Researcher: This site on a zinc finger protein is mostly loop, with charged groups, exposed backbone and few large hydrophobic side chains. How does an antibody grip that?

The target: MSEIVVYELDRPGAARSPAASSAGPASGAERRVRKVHAAPAAPGSRTTTGPRTLCGKDTFAMETAGWKPSEHPGAPWYPEEHASVVCPDCDAVMET

The starting Fv: VH: EVQLQQSGAELVKPGASVKLSCKASGYTFTDYLMHWVKQRPGQGLEWIGLIYTGFGEAYYNEKFKTRATLTVDKSSSTAYMQLSSLTSEDSAVYYCARTEPGSLYKDMDVWGTGTTVTVSS VL: QIVLTQSPALMAASPGEKVTITCSVSSSVDTSFFHWYQQKSETSPKPWIYGTSNLVSGVPIRFSGSGSGTSYSLTISSLEAEDAATYYCQQIYSPRSTFGGGTKLEIK

Here is the predicted structure of the unmutated complex.
Amino acid sequence: MSEIVVYELDRPGAARSPAASSAGPASGAERRVRKVHAAPAAPGSRTTTGPRTLCGKDTFAMETAGWKPSEHPGAPWYPEEHASVVCPDCDAVMET
Amino acid sequence: EVQLQQSGAELVKPGASVKLSCKASGYTFTDYLMHWVKQRPGQGLEWIGLIYTGFGEAYYNEKFKTRATLTVDKSSSTAYMQLSSLTSEDSAVYYCARTEPGSLYKDMDVWGTGTTVTVSS
Amino acid sequence: QIVLTQSPALMAASPGEKVTITCSVSSSVDTSFFHWYQQKSETSPKPWIYGTSNLVSGVPIRFSGSGSGTSYSLTISSLEAEDAATYYCQQIYSPRSTFGGGTKLEIK
């Protein structure tokens, strides 16, 4: 079974006080990666994940990174730019 | 052209079951989730559930969980909804609609043609 | 669990008027997962506004959407006869979805 990297996203201003969050529309706001997970890919798909990450979190609200660890041999299973936010439980599974 | 073609109208008796179909064309069936939505005459939209077409795992509105079953046949690119123990309250138009699971928005971007189910004695 | 309450349920307005339809959500939802659909008689719902404020391709620019948290709205800046329809709000609370009860908009 192959895996796809998925991103748990943060929203600019989403955690701010109610006064700050009402300043403007959130649609189209930049999306920051809060955490990087791995999830099983649907059979034959490069973009579609199953319902849960390897660590058991719901993937529905997550964004597919367009990154398959199997296509990057010799590299970490995740994009290096996000190394600081890699899910430790997913990392433990991927490193075995 | 992306299309979701739904099966024809059903006339059924109370207590029976019905199995509705939704055939996808113009895209890769397992790349999208499939929703089912109910609309009674003159009423609003009511979400029934969704299925991960590539995995066969379904999630249901609690109202329908004991009577609805969502399935897929990947070889024919067809999603199914079976609804059992029918009553007159089940008389409605039933829609399928797709969602791209990796999208930022998760909106239902393509809707099926709808199947009218009439439950009468 | 999450309830969407649309207001008004039914309204009529004259061509050229500004129309605002509201949708209240019982718990705060992500604006990216909030959408509007237009449905005309005897047809399937059509995607209309996605992610709170993004118009689906082909939707007239007189339509706009806004909101955050628990309060959302759809606005038509200058009503036209073709805008007569029922409008539904939708939210997604992973993986489940709910719709508002609809607002039927008629032309006077």

Modeller: The structures are computed, so every binding effect here is a prediction, not a measurement. Numbering runs sequentially along each chain. Antibody residues are marked heavy or light; the rest are the target's.

Researcher: Would heavy Y52W with light S32D hurt binding?

Modeller: No, it should help greatly, and this becomes the incumbent. Heavy Trp52 in CDR-H2 keeps the tyrosine's contacts with Gly50 and Pro51, and its larger ring reaches Phe60. In CDR-L1, light Asp32 replaces a hydrogen bond to Arg31 with salt bridges to Arg11 and Arg31. The pose shifts too, so credit is uncertain.

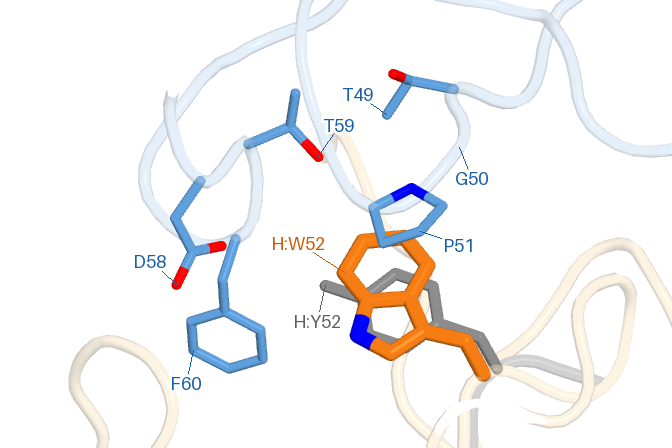
Heavy Y52W near target Gly50, Pro51 and Phe60, with the old side chain gray, the new orange and the target blue. Throughout, dashed lines are the polar contacts of just the one model drawn; a bond that most other predictions lack is treated as absent in the text.

Researcher: Do heavy G54K and light D30N, S94N and P95A cost us anything?

Modeller: Yes, a large predicted loss. Light Asp30 lies against Arg11 in the incumbent, and light Ser94 against Phe60. Removing a charge beside arginine may matter, but this design has no reliable pose to explain it.

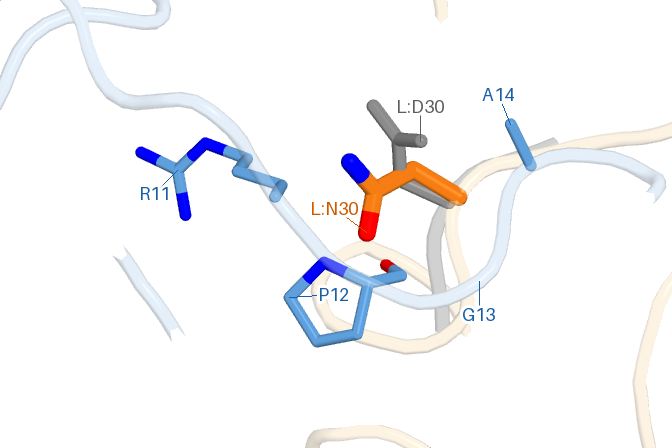
Light D30N, laid onto the earlier pose, near target Arg11 and Pro12.

Researcher: Do heavy A58P and S103Q with light Y93E and P95S make it less effective?

Modeller: No, more effective in the model, so all four carry forward. The contacts hardly explain why. Neither heavy position holds the target steadily, light Glu93 gives up the tyrosine's packing on Ala61, and light Ser95 only grazes Phe60.

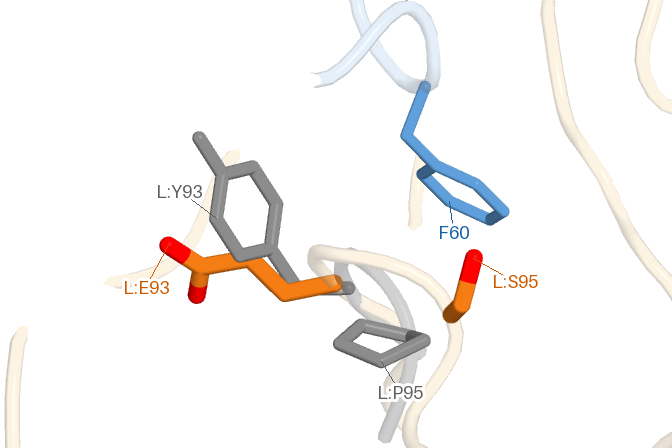
Light Y93E and P95S near target Phe60, with the old binder laid onto the new pose.

Researcher: Could heavy F55W and E57I weaken the interaction?

Modeller: Yes, they likely weaken it. Heavy Trp55 covers much the same patch as phenylalanine, adding Met1 but losing Pro51. Heavy Ile57 touches Pro51 but cannot keep the salt bridge to Arg52, and heavy Tyr59 loses its hydrogen bond there. Leaving that arginine unpartnered may be the cost.

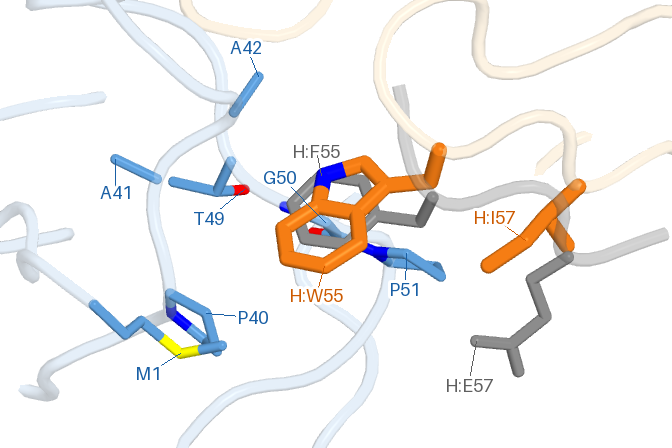
Heavy F55W and E57I near target Met1, Pro40, Ala42 and Pro51.

Researcher: Does heavy L104Y with light S95P weaken or strengthen binding?

Modeller: It weakens predicted binding sharply. Heavy Tyr104 in CDR-H3 packs on Leu9 and Arg31, and light Pro95 on Phe60, where their predecessors make only glancing contact. But the pose shifts, so the added packing may come at the expense of fit elsewhere.

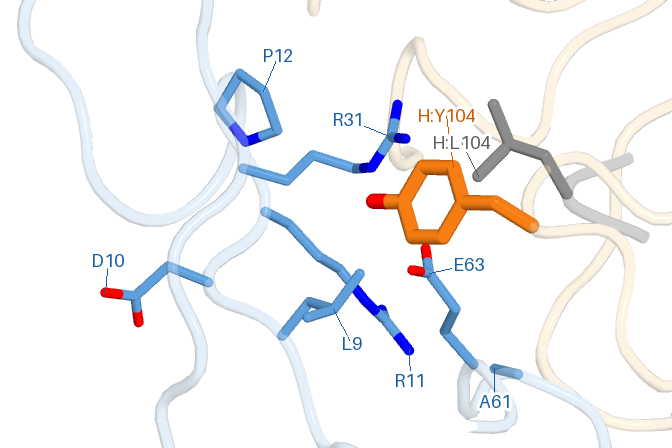
Heavy L104Y near target Leu9 and Arg31.

Researcher: Is binding preserved, improved or reduced following heavy T30R and E57R?

Modeller: Greatly reduced, by prediction, with no dependable pose. Heavy Thr30 only brushes the target, but heavy Glu57 pairs with Arg52, so reversing its charge plausibly brings repulsion.

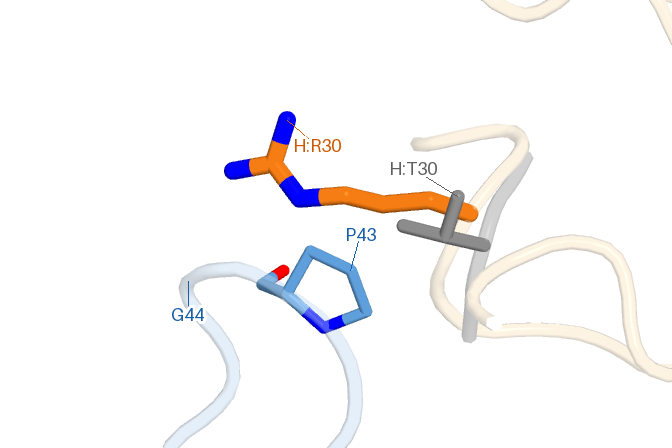
Heavy T30R, laid onto the earlier pose, near target Pro43 and Gly44.

Researcher: Would heavy Y59Q and L104V with light D32T hurt?

Modeller: Yes, they're predicted to hurt. Heavy Gln59 loses the tyrosine's hold on Pro51 and Arg52, and neutral light Thr32 loses a salt bridge, here to Arg16. The pose shifts, and heavy Val104's packing on Glu63 apparently cannot compensate.

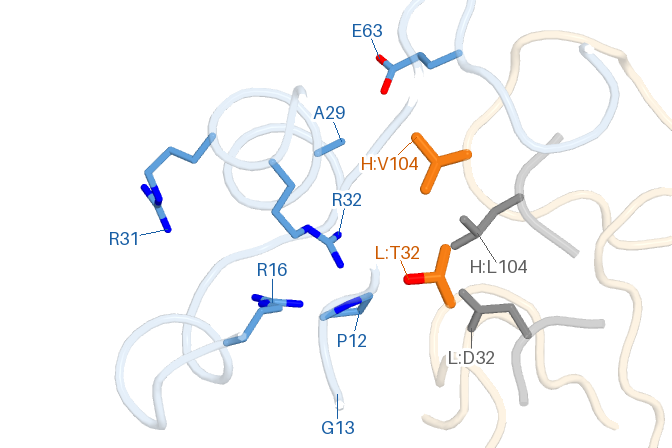
Heavy L104V and light D32T near target Pro12, Arg16 and Glu63.

Researcher: Do heavy E100R, K106S and D107Y cost any binding?

Modeller: No, the model shows a gain, giving a new incumbent. Long heavy Arg100 hydrogen-bonds to Thr47, where glutamate has no steady contact. Heavy Ser106 loses lysine's backbone hydrogen bond to Phe60 but still packs there, joined by heavy Thr99 and Pro101. Perhaps the smaller residue lets CDR-H3 close around the ring. Heavy Tyr107 makes no lasting contact.

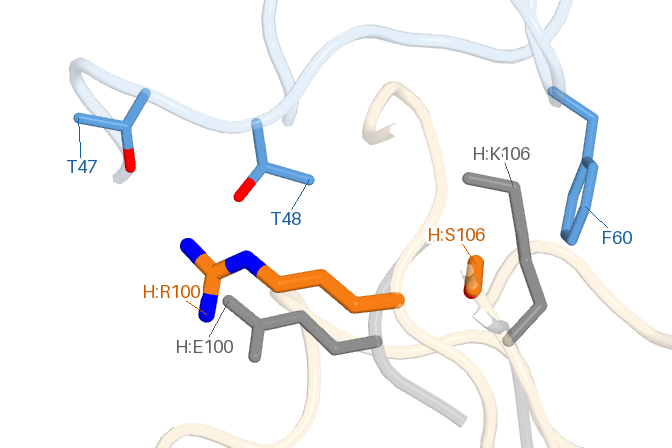
Heavy K106S and E100R near target Thr47, Thr48 and Phe60.

Researcher: Do light D30E and I92T render it less effective?

Modeller: Yes, far less, as modelled. Light Glu30 keeps the charge but trades contact with Pro12 and a salt bridge to Arg31 for packing on Arg11. Smaller, polar light Thr92 lets go of Phe60, as do heavy Thr99 and Pro101. Both acid length and hydrophobic cover may matter.

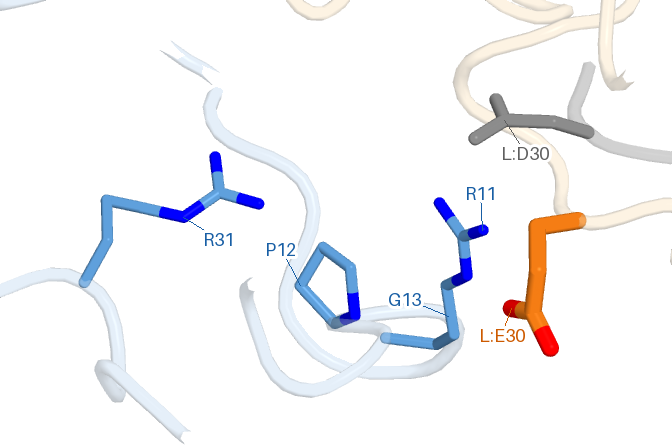
Light D30E near target Arg11, Pro12 and Arg31.

Researcher: Could heavy F55W and S106T with light F33L weaken things?

Modeller: Yes, weaker binding is expected. Heavy Trp55 loses Ala41 and gains nothing, while heavy Thr106 stays on Phe60. Light Leu33 keeps Ala61 but loses Phe60, suggesting that an aromatic ring reaches it better.

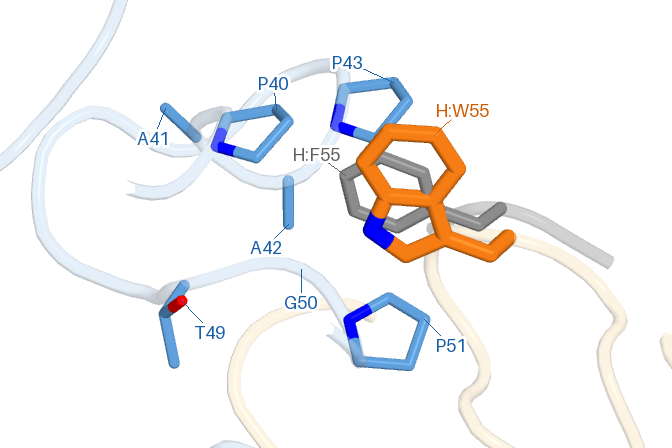
Heavy F55W near target Pro40, Ala41, Ala42 and Pro51.

Researcher: Do heavy G102A, Y105F and S106I with light S94M weaken or strengthen it?

Modeller: They weaken it greatly in the prediction. Heavy Ala102 keeps glycine's backbone pairing with Phe60 and Thr64 but loses another bond to Thr64. Heavy Phe105 stays uninvolved, and light Met94 gains packing on Asp58. Heavy Ile106 still meets Phe60, yet the pose shifts and heavy Thr99 and Pro101 leave it, possibly through crowding.

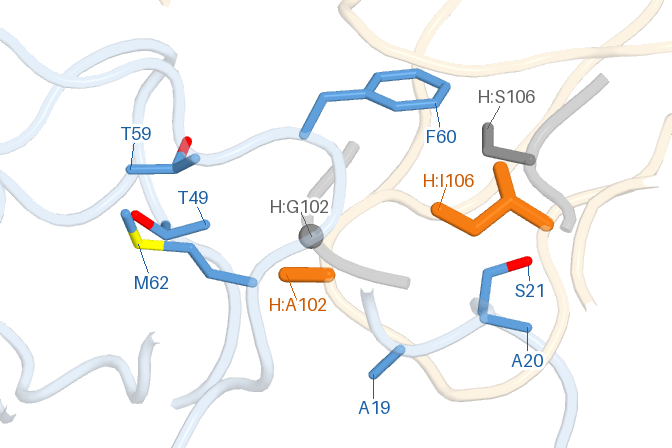
Heavy G102A and S106I near target Thr59, Phe60 and Met62.

Researcher: Is binding preserved, improved or reduced after heavy D31E, Y59L, R100V and L104T?

Modeller: Much reduced, the model says. Heavy Glu31 still bonds to Ser45 and Thr48, and heavy Thr104 swaps packing on Leu9 and Arg31 for hydrogen bonds to Arg11 and Glu63. But nonpolar heavy Leu59 and Val100 forfeit the bonds to Arg52 and Thr47, and heavy Leu33 and Trp52 lose Phe60.

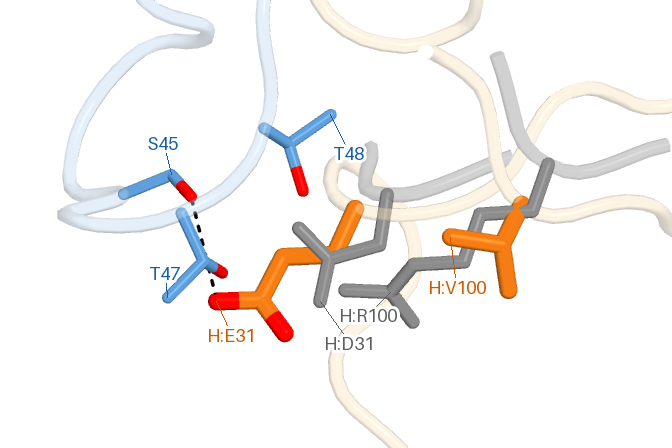
Heavy D31E and R100V near target Ser45, Thr47 and Thr48.

Researcher: Would reverting with heavy W52Y and light D32S and S95P hurt?

Modeller: Yes, it's predicted to hurt badly. Heavy Tyr52 loses Thr49 and Phe60, and light Ser32 reduces the Arg31 salt bridge to a hydrogen bond. Light Pro95 packs on Asp58 and Phe60, but lacks the hydroxyl and backbone NH with which serine now bonds to Asp58.

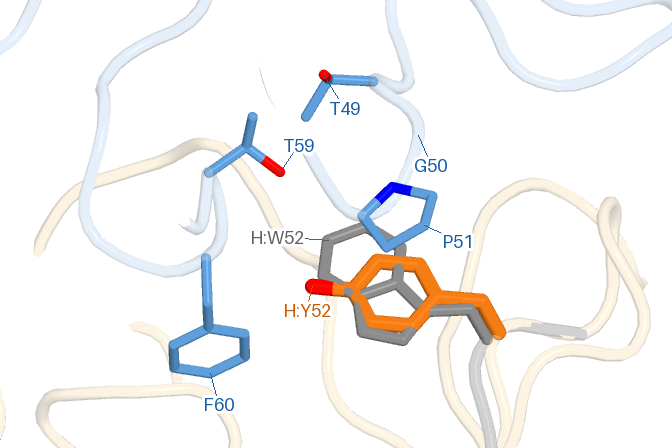
Heavy W52Y near target Thr49, Gly50, Pro51 and Phe60.

Researcher: Do heavy Y59F and light F33I cost us anything?

Modeller: Yes, much predicted binding is lost. Without its hydroxyl, heavy Phe59 rests on Pro51 instead of bonding to Arg52. Light Ile33 loses both Phe60 and Ala61. Either could be responsible.

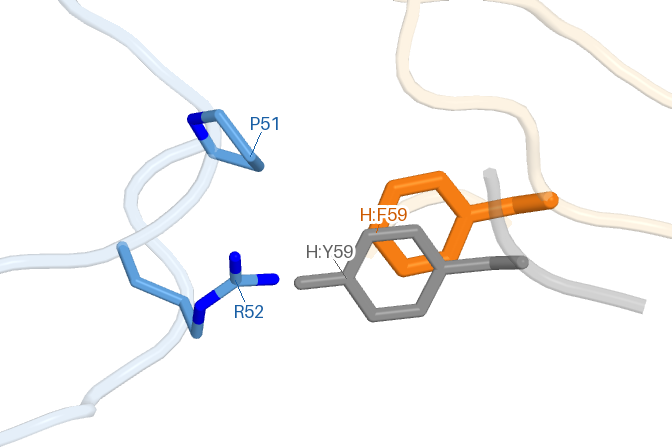
Heavy Y59F near target Pro51 and Arg52.

Researcher: Do heavy T99I and L104Y with light D32Q make it less effective?

Modeller: Yes, far less by prediction. Heavy Ile99 keeps Phe60, heavy Tyr104 keeps Leu9 but loses Arg31, and light Gln32 offers Arg31 a hydrogen bond instead of a salt bridge. Heavy Gly102 and Gln103 lose backbone bonds, perhaps because bulkier neighbours disturb the loop.

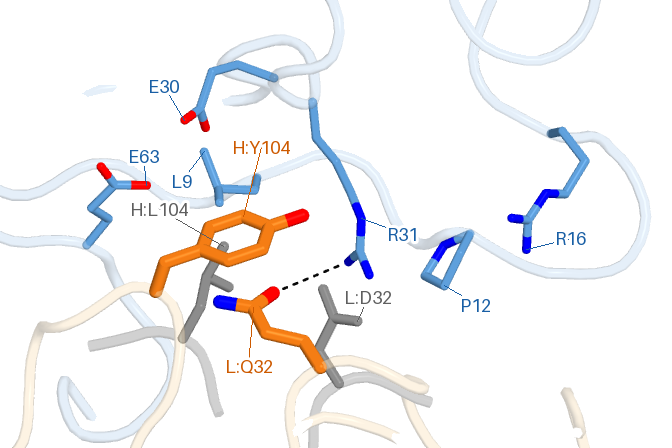
Heavy L104Y and light D32Q near target Leu9 and Arg31.

Researcher: Which design is best overall?

Modeller: The one carrying heavy Y52W, A58P, E100R, S103Q, K106S and D107Y with light S32D, Y93E and P95S. Its modelled interface is confident, and its predicted binding far exceeds the start's.

Its sequence: VH: EVQLQQSGAELVKPGASVKLSCKASGYTFTDYLMHWVKQRPGQGLEWIGLIWTGFGEPYYNEKFKTRATLTVDKSSSTAYMQLSSLTSEDSAVYYCARTRPGQLYSYMDVWGTGTTVTVSS VL: QIVLTQSPALMAASPGEKVTITCSVSSSVDTDFFHWYQQKSETSPKPWIYGTSNLVSGVPIRFSGSGSGTSYSLTISSLEAEDAATYYCQQIESSRSTFGGGTKLEIK

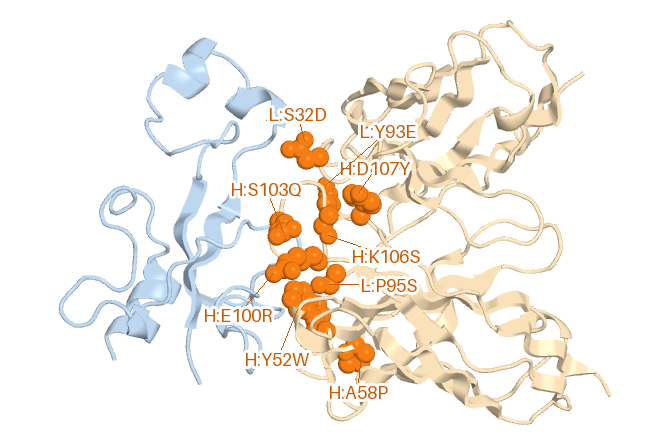
The whole final complex, with the target pale blue, the binder pale orange and side chains that differ from the start as orange spheres.

Researcher: What does this target want?

Modeller: Mutations always come in groups here, so single-position lessons are inferences. The predictions favor enclosing Phe60 with aromatic heavy Trp52 and light Phe33, aliphatic heavy Leu33 and light Ile92, and compact heavy Thr99, Pro101 and Ser106. Heavy Phe55 covers Pro40 to Pro43, and heavy Leu104 meets Leu9 and Arg31.

Around that core, they favor aspartates at light 30 and 32 for Arg31, and hydrogen bonds from heavy Asp31 to Ser45 and Thr48, heavy Tyr59 to Arg52, heavy Arg100 to Thr47 and light Ser95 to Asp58. Heavy Gly102 and Gln103 pair with the target's backbone.

They argue against removing the acids near the target's arginines, losing heavy Tyr59's hydroxyl, replacing light Phe33 with an aliphatic residue, or adding bulk at heavy 55, 102, 104 or 106.